# Stepwise changes to a minibinder against a Mut7-C RNAse domain-containing protein

The target is a Mut7-C RNAse domain-containing protein from Thermogymnomonas acidicola.

Target sequence: MARGFMADGMLGRLCRWMRLLGYDVTYAGSEKEDAEILRECESRGLFLLTRDRELSRRYRESMYLESDDWRRQLAQVMAAFPPERSAMFTRCPLCNSSLVAVGNGEVSSLVPDGVLERHDRFYRCTGCGKVYWEGSHFRNIKGEIDRLRGTDEDHRQ

Starting minibinder sequence: MTLEEFFKNNIKLAIENGEIKKPKEVAEIVEDMIEMPVGDLPKEKKKKLIKKLIKIGKELLKEKNQ

Predicted starting complex, target first:
């Protein structure tokens, strides 16, 4: 299966959460026209995620997402394209660039007061420069993903 | 720096990089930003911070578009 995805303009939240799981997702934005979306998908070999049934019919490597709930959308994607557990936090949810591990000294002026005292693992986006850390947000994201995956893993045995 | 300044800086970067182009995108991204890094804040403090950052982000976007 193609590893690159295109998310249409109605799927901004799905796009960001998929990036957190390590998927490579290009976001069309609210301004990109259907023809431009299809041209980019075709030229780059991207798998299209869309809430537009007609757009999905025009491009074979696509998925129509019926629900308007991002959690149900993510579950549908994960069922068809299972995520790698090791890929979480390797890709920036805001800009899709790679994250790299960085030392405390490199981020001391870039994080809120108290964060350096409570956390010791930091990542920085190679594209937009945003800093992330492992802590409460990591646990929140992991918990959401576990809720979406729980019944499938329970049935594997 | 404060949590507010941290998130304001991130919103500013997102606008400069073209990740936020419309006012409704400010609200969506602020909500996601708060959910992602600030899991231990009480719900009411999250709501207050979100509302404030959406207002700040829309004003920053307006300034960029002048």
């Amino acid at each position: 299966m193609a590893r690159g995805f295109m998310a249409d303009g109605m799927l901004g939240r799905l796009c960001r959460w998929m990036r957190l799981l390590g998927y490579d997702v290009t976001y069309a934005g609210s301004e990109k026209e259907d023809a431009e979306i299809l041209r980019e998908c075709e030229s780059r070999g991207l798998f299209l995620l869309t809430r537009d049934r007609e757009l999905s019919r025009r491009y074979r490597e696509s998925m129509y997402l019926e629900s308007d709930d991002w959690r149900r959308q993510l579950a549908q994607v994960m069922a068809a394209f299972p995520p790698e557990r090791s890929a979480m936090f390797t890709r920036c949810p805001l800009c899709n660039s790679s994250l790299v591990a960085v030392g405390n000294g490199e981020v001391s002026s870039l994080v809120p007061d108290g964060v350096l005292e409570r956390h010791d693992r930091f990542y920085r986006c190679t594209g937009c420069g945003k800093v992330y850390w492992e802590g409460s947000h990591f646990r929140n994201i992991k918990g959401e993903i576990d809720r979406l995956r729980g019944t499938d893993e329970d049935h594997r045995q | 720096m404060t949590l507010e300044e941290f998130f304001k800086n991130n919103i500013k970067l997102a606008i400069e990089n073209g990740e936020i182009k419309k006012p409704k995108e400010v609200a969506e991204i602020v909500e996601d930003m708060i959910e992602m890094p600030v899991g231990d804040l009480p719900k009411e403090k999250k709501k207050k911070l979100i509302k404030k950052l959406i207002k700040i982000g829309k004003e920053l976007l307006k300034e960029k578009n002048q």

All structures and outcomes here are computed, not measured, with each effect judged at the predicted interface.

## Step 1: T to V at position 2 and M to Y at position 36

Changing T to V at position 2 and M to Y at position 36 ranks lower than the starting design. Binder residue 2 only grazes target P112 either way. In helix 2, Y36 keeps the methionine's contact with target P93 and adds W17. These contacts do not explain the decline, and neither change is kept.

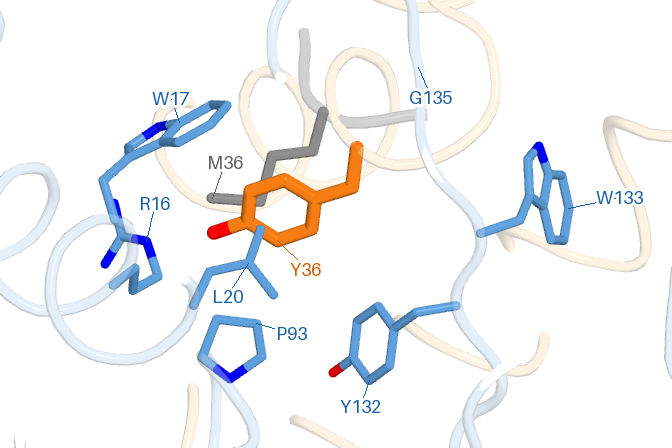
M to Y at position 36 near target W17 and P93, with the old side chain gray, the new one orange and target residues blue. The close-ups each come from a single predicted structure, whose polar contacts are dashed; the discussion ignores those that don't recur across predictions.

## Step 2: F to R at position 6

Replacing F with R at position 6, in helix 1, is computed to be highly unfavorable. The phenylalanine rests against target L110, V111, P112 and W133, whereas the arginine variant cannot be placed reliably on the target. A charged side chain probably suits this nonpolar patch poorly.

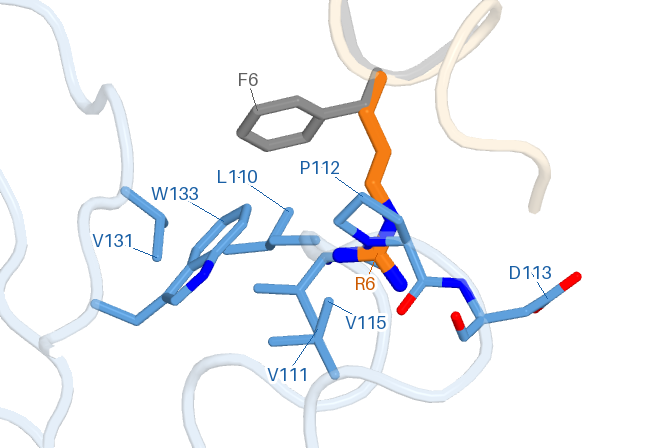
F to R at position 6, laid onto the earlier design's pose, near target L110, V111, P112 and W133.

## Step 3: M to K at position 1 and N to Q at position 10

With M to K at position 1 and N to Q at position 10, predicted binding is improved. Binder M1 contacts target L110 and V111 and hydrogen-bonds to D113, while K1 here only brushes P112. In helix 1, the longer Q10 stays against target K130 and gains a hydrogen bond to the V131 backbone. That bond may contribute, though the changes are not separated. Both are carried forward.

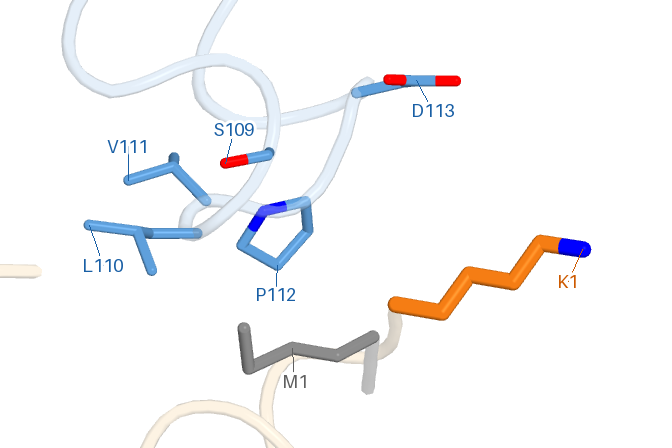
M to K at position 1 beside target L110, V111, P112 and D113.

## Step 4: Q to M at position 10

Changing Q to M at position 10 ranks far below the best design so far. Methionine still lies against target K130 but has no amide to bond with the V131 backbone. Binder F6 also loses target V131, and binder L13 loses K130. The glutamine's hydrogen bond probably helps seat helix 1.

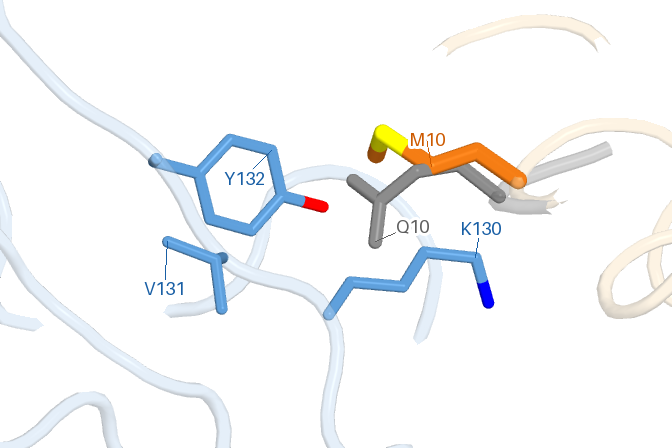
Q to M at position 10 near target K130 and V131.

## Step 5: F to Y at position 6 and E to R at position 28

The pair F to Y at position 6 and E to R at position 28 is markedly inferior by the score. Binder Y6 keeps target P112 and W133, loses V111 and hydrogen-bonds to the V131 backbone, while binder Q10 loses its own bond there. In helix 2, R28 replaces a salt bridge to target R16 with a nearby like charge. Repulsion or competition for V131 could each contribute.

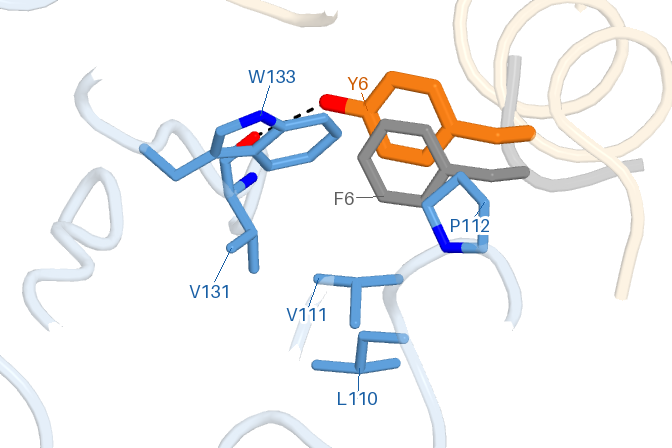
F to Y at position 6 near target P112, V131 and W133.

## Step 6: I to T at position 29

Substituting I to T at position 29, in helix 2, is expected to hurt considerably. Isoleucine lies against target R16, and the smaller, polar threonine hydrogen-bonds to it instead. The new bond apparently does not make up for the lost nonpolar packing.

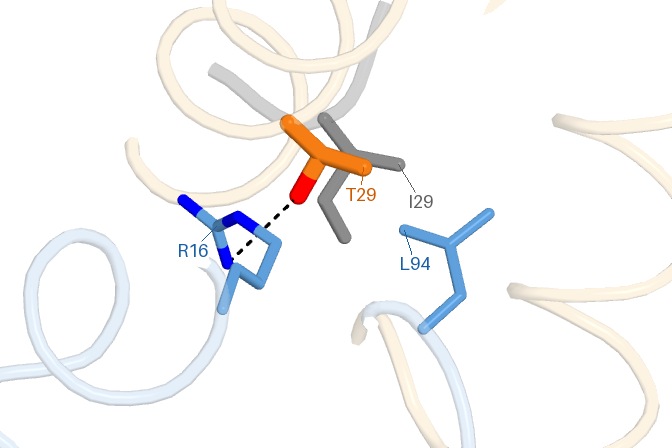
I to T at position 29 near target R16 and L94.

## Step 7: F to L at position 6

Predicted binding is sharply reduced by changing F to L at position 6. Phenylalanine spans target V111, P112, V131 and W133, but leucine reaches only W133. Hydrophobicity alone seems insufficient, and the breadth of the ring probably matters.

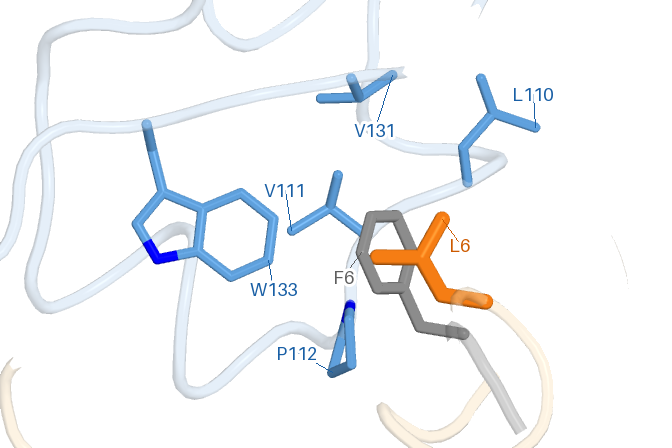
F to L at position 6 near target V111, P112, V131 and W133.

## Step 8: L to P at position 3 and I to V at position 29

Together, L to P at position 3 and I to V at position 29 rank lower. Binder P3 retains the leucine's contact with target P112, though proline restricts the backbone at the start of helix 1. The shorter V29 only skims target R16 and L94. Looser packing there is a plausible cause, but neither change is isolated.

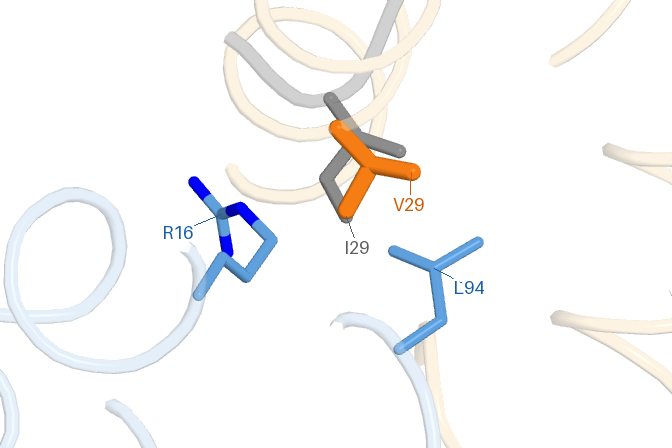
I to V at position 29 near target R16 and L94.

## Step 9: L to M at position 53

Changing L to M at position 53, in helix 3, is computed to be favorable. Neither side chain makes a lasting contact with the target, although binder L3 now reaches target W133. Any effect is presumably indirect, and the contacts do not establish a cause. M53 joins the best design so far.

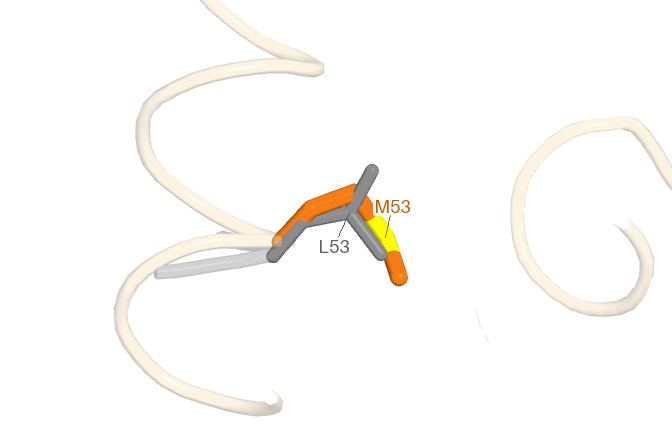
L to M at position 53, with no target residue close enough to be drawn.

## Step 10: T to L at position 2

A change from T to L at position 2 is inferior by the score. In the binder's N-terminal loop, leucine settles against target P112, which threonine only grazes. The closer contact brings no predicted benefit and does not explain the decline.

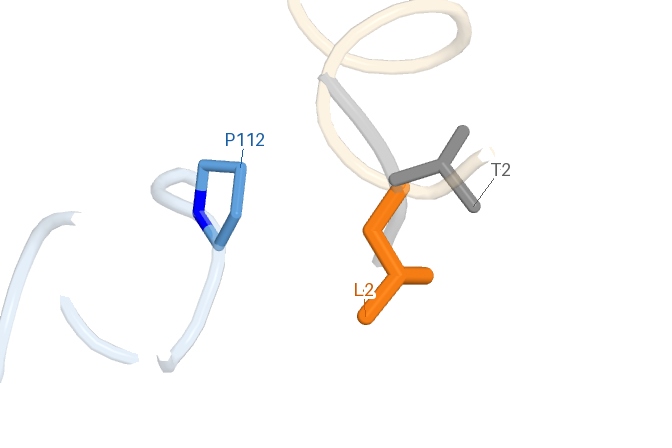
T to L at position 2 beside target P112.

## Step 11: E to L at position 19

Changing E to L at position 19, in the loop after helix 1, ranks much lower. Glutamate contacts target L94 and C95 and forms a salt bridge with K130. Leucine keeps L94 and C95 and adds C128, but cannot pair with the lysine. The lost salt bridge probably outweighs the extra nonpolar contact.

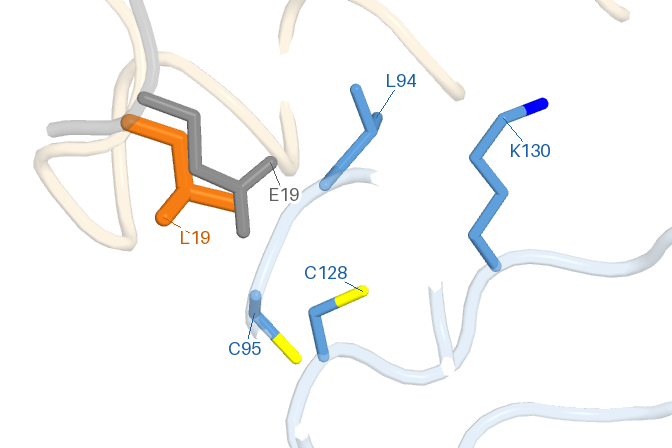
E to L at position 19 near target L94, C95, C128 and K130.

## Step 12: P to A at position 37

Predicted binding is greatly improved by P to A at position 37, in helix 2. In the preceding model, the proline lies against target L20, F89 and I141. Alanine instead sits against W133 and forms a backbone hydrogen bond to it, while binder E35 gains target W17. Proline lacks a backbone NH, so restoring that group may let this segment seat differently. A37 is carried forward.

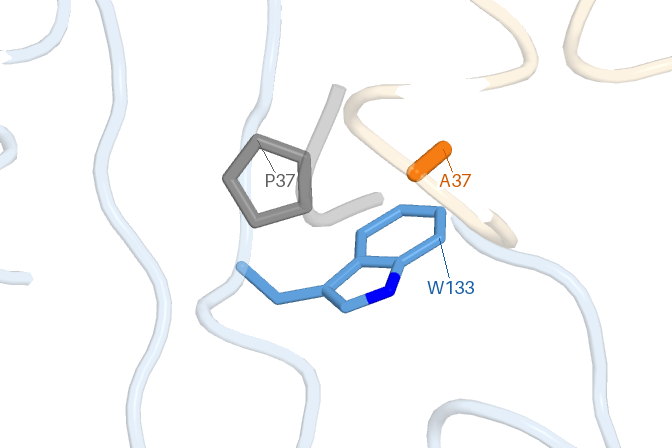
P to A at position 37 beside target W133, with the old binder laid onto the new pose.

## Step 13: I to W at position 29

Changing I to W at position 29 is computed to be strongly unfavorable against the best design so far. Isoleucine contacts both target R16 and L94, and tryptophan keeps only L94. Binder Q10 loses its bond to target V131, and binder K22 its salt bridge to target E31. The large ring may disturb the wider fit.

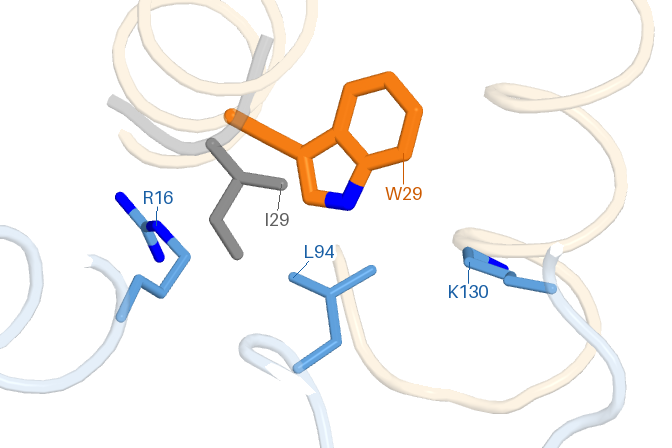
I to W at position 29 near target R16, L94 and K130.

## Step 14: E to L at position 19, with A37

On the design carrying A37, E to L at position 19 is expected to hurt. Leucine contacts target L94, C95 and C128, again at the cost of the salt bridge to K130. Binder Q10 gains a hydrogen bond to that lysine, which might explain why the penalty is smaller than in step 11.

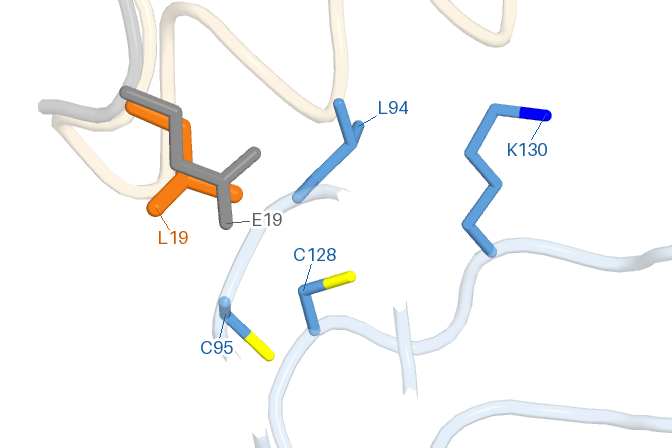
E to L at position 19 beside target L94, C95, C128 and K130.

## Step 15: A to I at position 14 and E to F at position 28

Combining A to I at position 14 with E to F at position 28 ranks far lower. In helix 1, I14 meets target L94 and K130, where alanine only brushes K130, but binder E19 and I29 both lose L94. F28 gives up the contact with target R13 and the salt bridge to R16. Crowding and lost charge pairing are both possible causes.

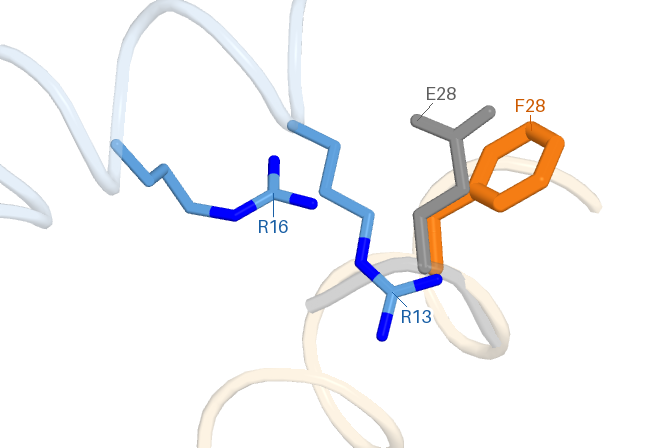
E to F at position 28 near target R13 and R16.

## Step 16: A to N at position 37

Predicted binding is essentially unchanged by A to N at position 37. Asparagine keeps the backbone hydrogen bond and packing with target W133, and adds contact with Y132 and a bond to the V131 backbone. Losses elsewhere, including binder I29's contacts with target R16 and L94, may offset these gains. A37 stays.

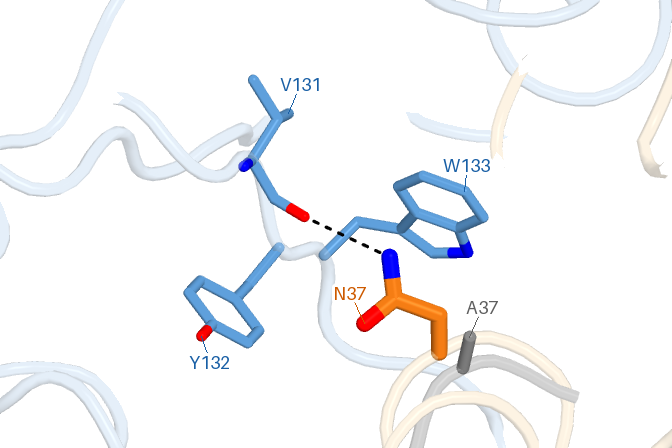
A to N at position 37 near target V131, Y132 and W133.

## Step 17: A to R at position 37

Changing A to R at position 37 ranks about level with the best design so far. Arginine also retains target W133, reaches Y132 and bonds to the V131 backbone, while binder Q10 loses its bond to V131. The similar outcomes for alanine, asparagine and arginine suggest that their shared backbone bond matters more than the side chain. A37 is retained.

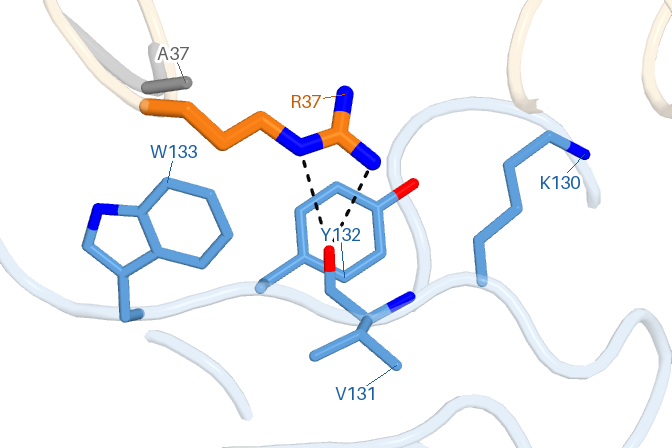
A to R at position 37 near target V131, Y132 and W133.

## Step 18: F to I at position 6

Replacing F with I at position 6 is substantially inferior by the score. Phenylalanine contacts target P112 and W133, whereas isoleucine meets L110, V111 and P112 but misses W133. Binder Q10 also loses its bond to target V131. Like leucine, isoleucine appears unable to bridge P112 and W133.

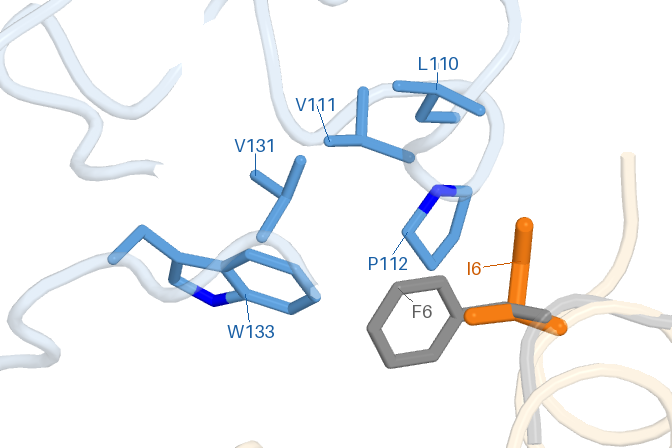
F to I at position 6 near target L110, V111, P112 and W133.

## The final design

The best design overall comes from step 12 and carries M to K at position 1, N to Q at position 10, P to A at position 37 and L to M at position 53. It ranks far higher than the start, and its interface is predicted with confidence.

Final sequence: KTLEEFFKNQIKLAIENGEIKKPKEVAEIVEDMIEMAVGDLPKEKKKKLIKKMIKIGKELLKEKNQ

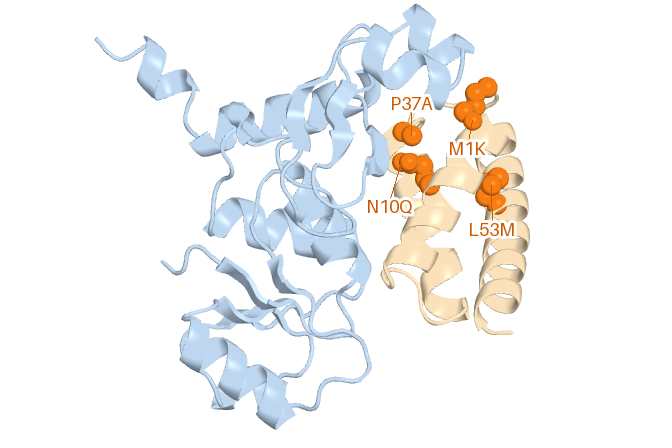
The final complex, with the target pale blue, the binder pale orange and side chains that differ from the start as orange spheres.

## What this target wants from a binder

Around helix 1, the predictions favor phenylalanine at binder position 6 against target P112 and W133, glutamine at 10 bonding to the V131 backbone, and an acid at 19 paired with K130. In helix 2, they favor the medium-sized, nonpolar isoleucine at 29 between target R16 and L94, and a residue with a free backbone NH at 37 beside W133.

Binder E28, E31 and D32 complement target R13 and R16, and binder M36 contacts target W17, L20 and P93, though none is tested alone. Methionine at 53 is favored without a direct contact.

The predictions argue against charged or aliphatic replacements at binder position 6, a polar or bulky residue at 29, and proline at 37. They also disfavor trading the polar partners at 10 and 19 for nonpolar side chains, even when the replacement touches more of the target.